# Shaping a nanobody against LolA

The target is the outer membrane lipoprotein carrier protein LolA from Synechococcales.

Target sequence: MSRALRASLVSLLLGSALALPLSGRAVTQAPFDLSERLETALNQSEGNVAALKSLFTPEQFAGLEERYRLFSSRFPQLNWSVRPGTATSDGRSTMQISVSGRRQQDGLSYSFYANQRLAVTTDSGLITNQEILSDQSVMTTAKESLPISLLIPDSVLTGSRYDVDVVVDKPLGDALLAGGLIALTPEQVLGQESPDIQLQPLGGGGLFKSVQAPFQPGIQTWAALLVHPEGVVSVSKQVRVVDDKRQLQP

Starting nanobody, numbered sequentially rather than by an antibody scheme: QVQLQESGGGLVQAGGSLRLSCAASGRTSSLAAVGWFRQAPGKEREFVATIVKIGSITYYTDSVKGRFTISRDNAKNTVYLQMNSLKPDDTAVYYCAADVKVSIFSFSREAYDYWGQGTQVTVSS

Backbone model:
């Protein structure tokens, strides 16, 4: 039985999840043209990644091909959308990247949606640096969606306390709910493997946790699993931990 | 290190009932979910029902909802599938499967590490 086919939390890994030093400044490319080329490259069906590769320096493309192929193999019906976003306060271009997919297996339907805001630096038309500013994903086996609100900030200051809330927006009546919440390691995020989440019965219609951010800048990724008689919902959300208030609203 | 043994299969007329049992032994405290799958001749194995240990939450494929009930007896480490209003289309080998964790794919056969040998259910018209 292949581990590659076991359950996983799915997040967009097109941006670099590794902490790479930023190189020197280069002229920013117009976001609309880059967004169109990236969208077209992501939607290619044949596994030919030449167009995708052509948008990045070799350093920024390293590992991306493998992640893209693995993700695409898990969902045979993917639809990628890339739109230009608002530039960051430090002048970087951004793109809003989303993907939806479906997979039918064993008489069950799996639905997936993810959304990411990606900041990029370009030089001579190539992406030379990437930073994921926000990232979240939802996967469900439910025949009808169990509506969920992720009340989790995109960015927090080092050492601050913040709330990690996953709220079920539909009245459940007497229906049983179980769930769990865990912080992911960077290795778990990059490997796209399902974490082992300890479940507990939920009486309050969601998961609610107050946490203290690390005292050093970095990334926290939260994963939640909700189990309900109508199906299972898996969510993930990135939190940027920053040491400068100007970075809270990049 | 979990062993699963199904029992309770047999021949039954359409409209009848059967109760399948899945007895678990070994390191059963680690099990988080137990499910039933079935395989008809010439078809792929398909999901029937699962029970998640926490909260005893159950899920069923559409074709068996309202007719089949999955339940758990913690004292006996046994999961049951009560099958009522049986139809000839329910004819299959029924397999018990167990998983040590719950994930988005806990209703898929790829999520299960432990399998029983199967028990035949035949529904005559």
């Amino acid at each position: 039985m292949s581990r590659a086919l076991r359950a996983s939390l799915v997040s967009l890994l097109l941006g670099s999840a590794l902490a790479l030093p930023l190189s020197g400044r280069a002229v920013t490319q117009a976001p609309f043209d880059l967004s169109e080329r990236l969208e077209t490259a992501l939607n290619q069906s044949e596994g030919n990644v030449a167009a995708l590769k052509s948008l990045f320096t070799p350093e920024q493309f390293a590992g991306l091909e493998e992640r893209y192929r693995l993700f695409s193999s898990r969902f045979p019906q993917l639809n990628w959308s890339v739109r230009p976003g608002t530039a960051t306060s430090d002048g970087r271009s951004t793109m809003q990247i989303s993907v939806s997919g479906r997979r039918q297996q064993d008489g069950l339907s799996y639905s997936f949606y993810a959304n990411q805001r990606l900041a990029v630096t370009t030089d001579s038309g190539l992406i030379t640096n990437q930073e994921i500013l926000s990232d979240q994903s939802v996967m469900t086996t439910a025949k009808e969606s169990l509506p969920i609100s992720l009340l989790i900030p995109d960015s927090v200051l080092t050492g601050s306390r913040y709330d990690v809330d996953v709220v079920v927006d539909k009245p459940l009546g007497d229906a049983l709910l179980a769930g769990g919440l865990i912080a992911l390691t960077p290795e778990q995020v990059l490997g796209q493997e399902s974490p082992d989440i300890q479940l507990q019965p939920l009486g309050g219609g969601g998961l609610f946790k107050s946490v203290q951010a690390p005292f050093q800048p970095g990334i926290q990724t939260w994963a939640a699993l909700l189990v309900h008689p109508e199906g299972v919902v898996s969510v993930s959300k990135q939190v940027r931990v920053v040491d400068d208030k100007r970075q809270l609203q990049p | 290190q979990v062993q699963l043994q199904e029992s309770g299969g047999g021949l039954v007329q359409a409209g009848g009932s059967l109760r399948l049992s899945c007895a678990a032994s070994g390191r059963t405290s680690s099990l988080a979910a137990v499910g039933w799958f079935r395989q008809a001749p010439g078809k792929e194995r398909e999901f029937v029902a699962t029970i998640v240990k926490i909260g005893s939450i159950t899920y069923y494929t559409d074709s068996v909802k309202g007719r089949f009930t999955i339940s758990r007896d913690n004292a006996k480490n046994t999961v049951y599938l009560q099958m009522n209003s049986l139809k000839p289309d329910d004819t299959a080998v029924y397999y018990c499967a167990a998983d040590v964790k719950v994930s988005i794919f806990s209703f898929s056969r790829e999520a299960y590490d432990y399998w029983g040998q199967g028990t035949q259910v035949t529904v005559s018209s």

Every structure and effect on binding here is a computed estimate, not a measurement.

## The CDR2 and CDR3 contacts

For the binder carrying p.Thr58Phe, p.Ile104Tyr and p.Ser108Lys, association with LolA is predicted to be disfavored relative to the starting design, which remains the incumbent. In the incumbent, Thr58 of CDR2 grazes LolA Pro229. In CDR3, Ile104 rests against LolA Met139 to Thr141 and Val232 to Ser234, and Ser108 hydrogen-bonds to LolA Gln105 and Asp106. All three replacements are bulkier and may crowd these sites, but the candidate has no reliable pose to confirm it.

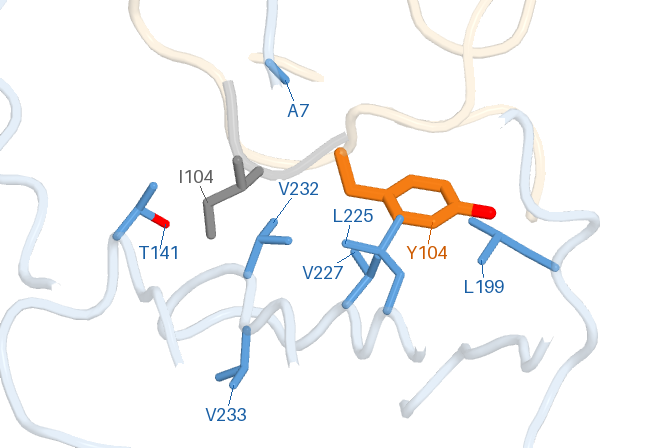
The p.Ile104Tyr mutation is overlaid on the earlier pose near LolA Thr141 and Val232, with the old side chain gray, the new orange and target residues blue. In every panel, a dashed line is a polar contact in that particular model; a bond that most other predictions lack is treated as absent in the text.

Together, p.Asp99Gly, p.Val100Glu and p.Phe105Tyr in CDR3 strengthen predicted binding, and all three carry forward. Positions 99 and 100 make no lasting target contact before or after. Tyr105 keeps the phenylalanine's packing against LolA Arg6, Tyr110 and Met139, while trading LolA Ala7 and Ser8 for Leu5. Binder Ser108 loses its hydrogen bond to LolA Gln105, and Asp113 its salt bridge to LolA Arg6, so the contacts do not explain the gain.

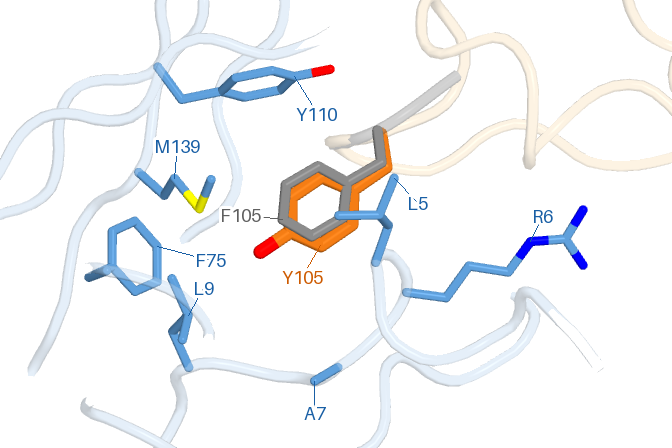
The p.Phe105Tyr mutation is shown with LolA Leu5, Arg6, Tyr110 and Met139.

There is reason to expect that p.Ile57Tyr, p.Ser103Gly and p.Asp113Gly make binding much weaker. In the incumbent, Ile57 of CDR2 lies on a largely nonpolar patch, LolA Leu176 to Ala178 and Val227 to Pro229, while Ser103 and Asp113 only brush the target. The candidate cannot be placed confidently. Tyrosine may fit that patch poorly, or two glycines may loosen CDR3.

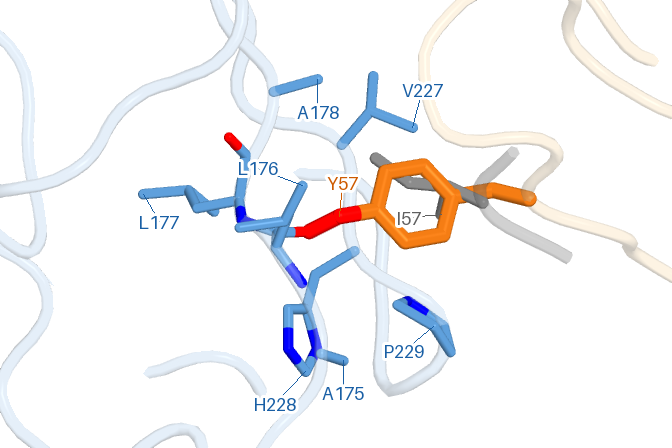
The p.Ile57Tyr mutation is shown with LolA Leu176, Ala178, Val227 and Pro229.

Adding p.Lys101Asn, p.Ile104Glu and p.Glu110Tyr is expected to make binding far weaker, and no dependable pose emerges. The incumbent's Lys101 forms a salt bridge with LolA Asp196, which neutral asparagine cannot reproduce. Glu104 would bring a charge to where isoleucine meets LolA Met139 and Val232, and shedding water from a carboxylate is costly. Glu110 has only glancing contacts to lose, though none of the mutations is tested alone.

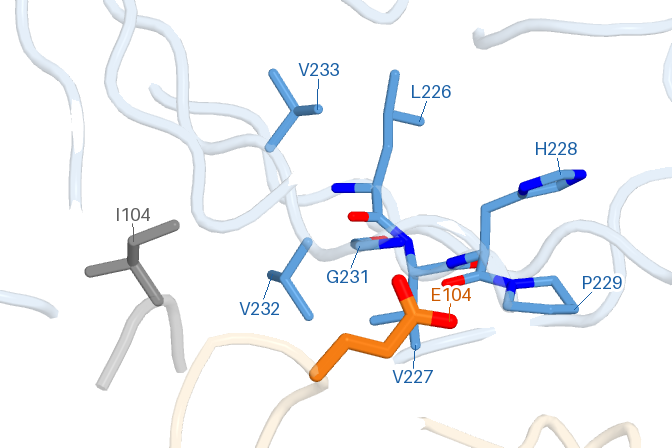
The p.Ile104Glu mutation is overlaid on the earlier pose near LolA Val227, Val232 and Val233.

For the binder carrying p.Tyr105Asp and p.Glu110Asp, modelled association is favored over the incumbent, and this candidate takes its place. Position 105 gives up aromatic packing, including that on LolA Tyr110 and Met139, for a salt bridge with LolA Arg103. Asp110 settles against LolA Arg6, which the longer glutamate only skimmed. Acidic side chains plausibly suit these arginines, but the two contributions cannot be separated.

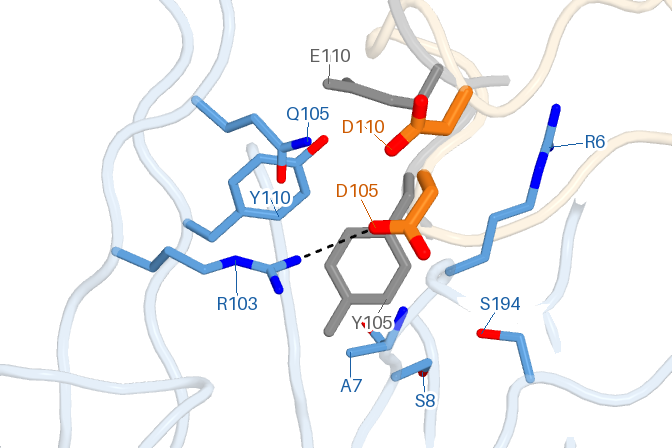
The p.Tyr105Asp and p.Glu110Asp mutations are shown with LolA Arg6, Arg103 and Tyr110.

## The C-terminal side of CDR3

Near the end of CDR3, p.Tyr112Phe leaves predicted binding about as it is, so the incumbent stays. Tyr112 makes marginal contact with LolA Arg6, and Phe112 has no persistent partner. Binder Ile54 also loses its packing against LolA Ala178. The tyrosine hydroxyl appears to contribute little.

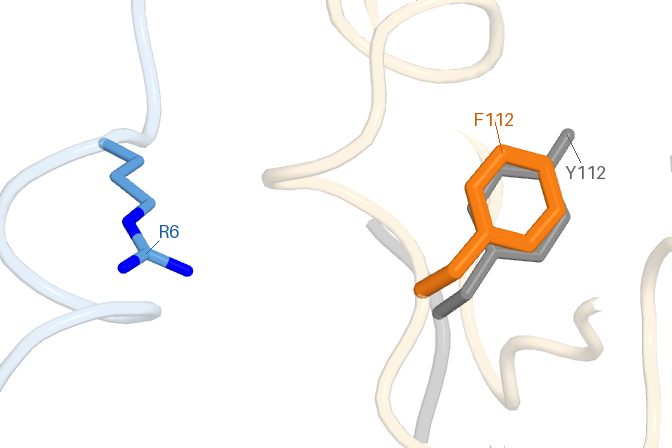
The p.Tyr112Phe mutation is shown with LolA Arg6.

There is reason to expect that p.Ser108Arg and p.Asp113Thr make binding weaker. Where Ser108 leans on LolA Gln105, arginine also reaches LolA Leu5, Arg6 and Tyr110 and hydrogen-bonds to that leucine's backbone. However, it brings positive charge close to LolA Arg103, and Thr113 gives up a salt bridge with LolA Arg3. These electrostatic costs may outweigh the broader contact.

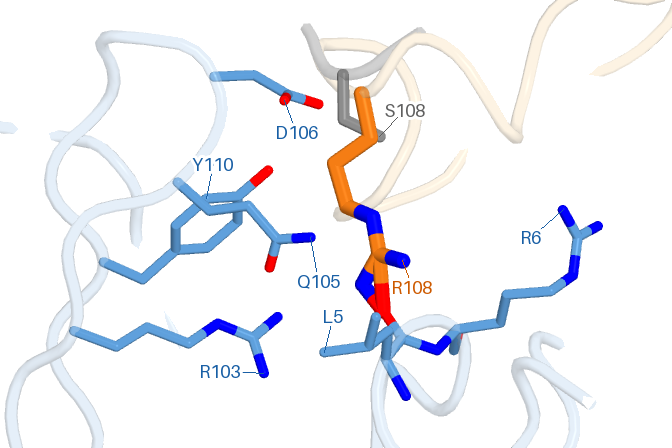
The p.Ser108Arg mutation is shown with LolA Leu5, Arg6, Arg103 and Gln105.

Adding p.Phe107Thr, p.Ser108Gly and p.Asp113Val is predicted to make binding much weaker. In the incumbent, Phe107 sits against LolA Leu108 and Val232, Ser108 meets LolA Gln105, and Asp113 pairs with LolA Arg3. The candidate yields no trustworthy pose. Small, polar threonine probably covers the hydrophobic pair poorly, although the added flexibility and lost charge may matter too.

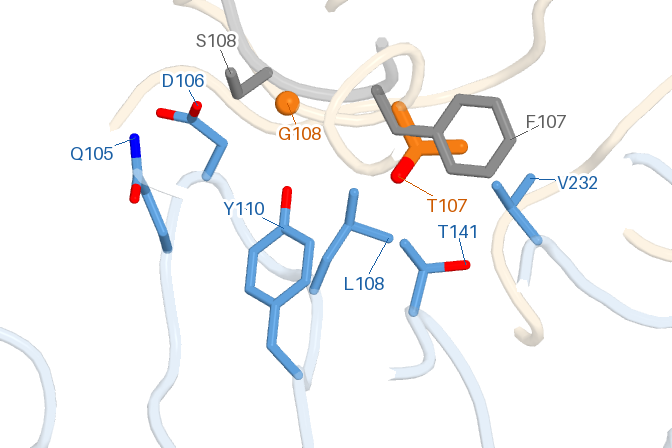
The p.Phe107Thr and p.Ser108Gly mutations are shown with LolA Gln105, Leu108 and Val232.

For the binder carrying p.Tyr112Asp alone, computed association is strongly disfavored relative to the incumbent, and the pose becomes uncertain. The faint contact between Tyr112 and LolA Arg6 does not explain so large a loss. Since phenylalanine is tolerated here, a reasonable inference is that the aromatic ring supports the shape of CDR3 itself.

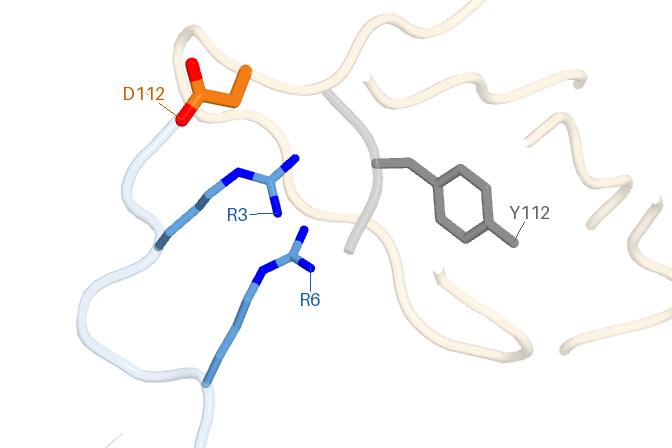
The p.Tyr112Asp mutation is overlaid on the earlier pose with LolA Arg3 and Arg6.

## The middle of CDR3 and the loop around LolA Asp106

In the middle of CDR3, p.Ile104Pro strengthens predicted binding and joins the incumbent. Isoleucine contacts LolA Ser8, Tyr110, Met139, Thr140 and Val232 to Ser234, whereas proline lies against LolA Ser8, Leu9 and Ser234. This smaller footprint does not account for the gain. Proline's ring restricts backbone rotation, so it may hold the loop in a shape suited to binding.

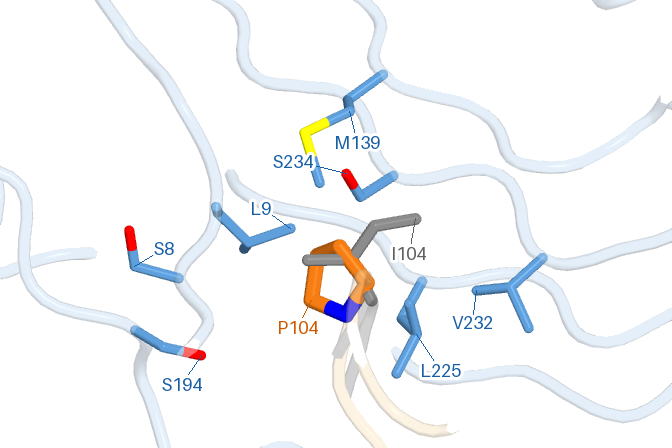
The p.Ile104Pro mutation is shown with LolA Ser8, Leu9, Met139 and Ser234.

There is reason to expect that p.Phe107Tyr and p.Arg109Lys make binding far weaker. Yet Tyr107 still lies against LolA Leu108 and Val232, and Lys109 keeps the backbone hydrogen bond, packing and salt bridge with LolA Asp106. Only the contact between binder Phe37 and that aspartate disappears, leaving the size of the loss largely unexplained. A hydroxyl may be costly in nonpolar surroundings, or lysine may poorly mimic arginine's broad guanidinium group.

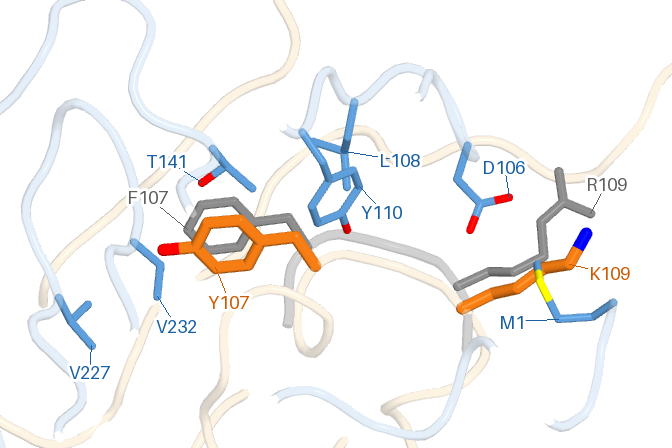
The p.Phe107Tyr and p.Arg109Lys mutations are shown with LolA Asp106, Leu108 and Val232.

Adding p.Ser56Asp, p.Pro104Ile and p.Asp105Tyr is expected to make binding weaker. Position 56 in CDR2 has no stable target contact either way. Ile104 returns to LolA Met139, Val232 and Val233, while Tyr105 regains LolA Tyr110 and Met139 but replaces the salt bridge to LolA Arg103 with a hydrogen bond. The result agrees with the earlier gains involving Pro104 and Asp105, without isolating either.

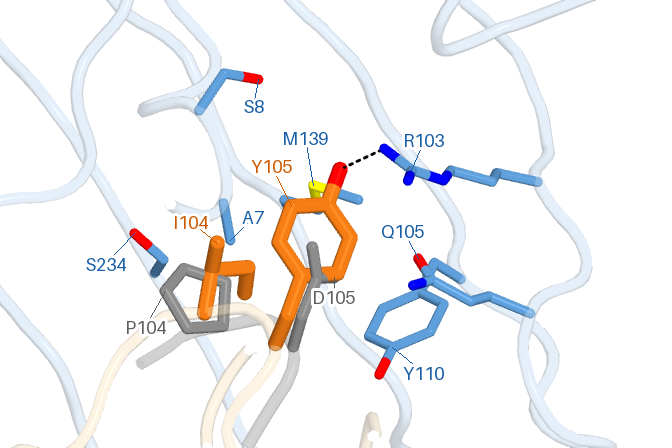
The p.Pro104Ile and p.Asp105Tyr mutations are shown with LolA Arg103, Tyr110, Met139 and Ser234.

For the binder carrying p.Pro104Thr, predicted association is disfavored relative to the incumbent. Proline's packing against LolA Ser8, Leu9 and Ser234 gives way to slight contacts with LolA Met139, Ser194, Leu225 and Ser234. Threonine is similar in size but polar and lacks the ring, which suggests that compactness alone is not enough here.

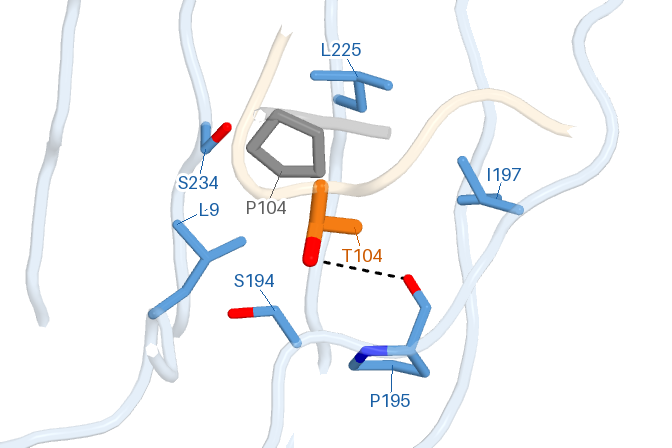
The p.Pro104Thr mutation is shown near LolA Leu9, Ser194 and Ser234, with the old binder overlaid on the new pose.

Further along CDR3, p.Arg109Pro greatly weakens modelled binding. Arg109 holds LolA Asp106 through packing, a salt bridge and a backbone hydrogen bond. Proline, with neither a charge nor a backbone NH, keeps none of these. Binder framework residues Phe37 and Phe47 also lose their contacts with that aspartate, and binder Glu46 brings a negative charge near it. A new hydrogen bond from Tyr59 to the backbone of LolA His228 apparently cannot compensate.

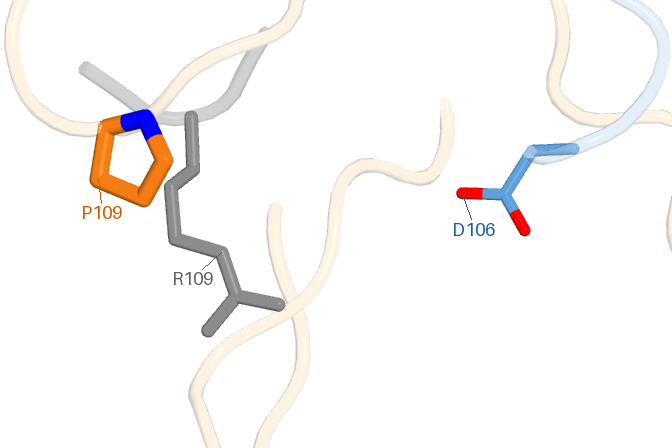
The p.Arg109Pro mutation is shown with LolA Asp106.

There is reason to expect that p.Lys101Arg, p.Phe107Val and p.Arg109Asn make binding much weaker. No convincing pose results, so only the incumbent's contacts offer clues. Arginine preserves the charge of Lys101 beside LolA Asp196, but valine offers LolA Leu108 and Val232 less surface, and asparagine cannot form a salt bridge with LolA Asp106. Positions 107 and 109 are the likelier causes.

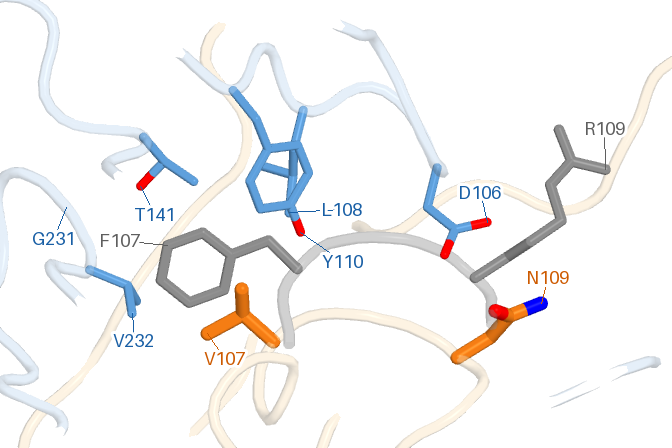
The p.Phe107Val and p.Arg109Asn mutations are shown with LolA Asp106, Leu108 and Val232.

Adding p.Ser106Phe is predicted to make binding tighter, and this candidate becomes the incumbent. Ser106 has no lasting partner, whereas phenylalanine nestles against LolA Leu108, Thr141 and Val232, plausibly burying nonpolar surface. The pose also shifts. Binder Tyr59 gains packing on LolA Val232 and a hydrogen bond to the backbone of LolA His228, while Ile57 leaves LolA Leu176. LolA Asp106 now meets binder Thr61 and loses its links to Phe37 and Phe47, so the benefit may partly reflect this rearrangement.

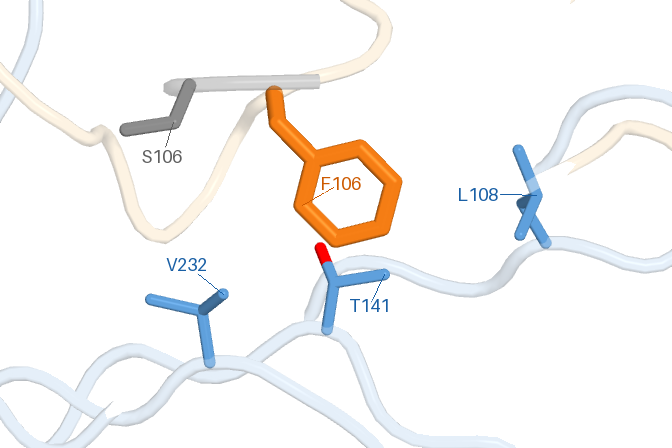
The p.Ser106Phe mutation is shown with LolA Leu108, Thr141 and Val232.

## The whole interface

This incumbent is the best design overall, with a confidently modelled interface and far better predicted binding than the start. Relative to the starting sequence, it carries p.Asp99Gly, p.Val100Glu, p.Ile104Pro, p.Phe105Asp, p.Ser106Phe and p.Glu110Asp.

Final sequence: QVQLQESGGGLVQAGGSLRLSCAASGRTSSLAAVGWFRQAPGKEREFVATIVKIGSITYYTDSVKGRFTISRDNAKNTVYLQMNSLKPDDTAVYYCAAGEKVSPDFFSRDAYDYWGQGTQVTVSS

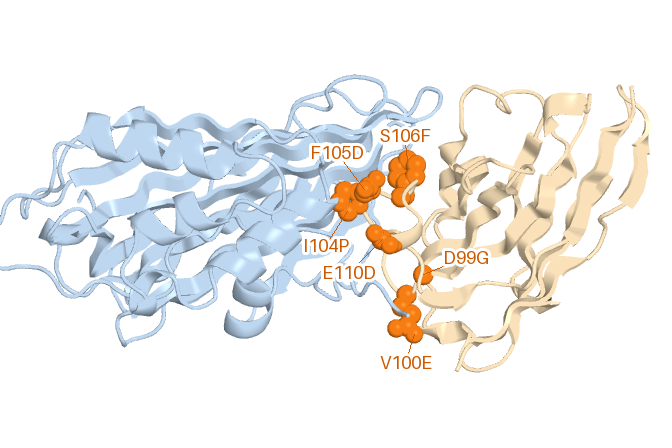
The whole final complex shows LolA in pale blue and the binder in pale orange, with side chains that differ from the start as orange spheres.

The predictions favor an interface built around binder positions 104 to 107. Proline suits 104, where it ends up against LolA Met139 and Val232 with a backbone hydrogen bond to LolA Thr141. An acidic residue at 105 pairs with LolA Arg103. Phenylalanines at 106 and 107 cover LolA Leu108 and Thr141. Of these four positions, only 104 and 106 are tested by single mutations.

Around this core, the binder's unchanged Val52, Ile54, Ile57 and Val102 supply nonpolar contact to the region of LolA Leu199 and Val227, and framework residues Thr61 to Ser63 hydrogen-bond to LolA Asp106. The predictions also favor keeping an aromatic ring at 112 and arginine at 109, although the evidence for both precedes the shift in pose and neither is among the final design's main contacts.

The clearest things to avoid are proline at 109, aspartate at 112 and, less severely, threonine at 104. Combined mutations also caution against tyrosine or glutamate at 104, replacing Phe107, and placing a positive charge at 108, near the target's arginines.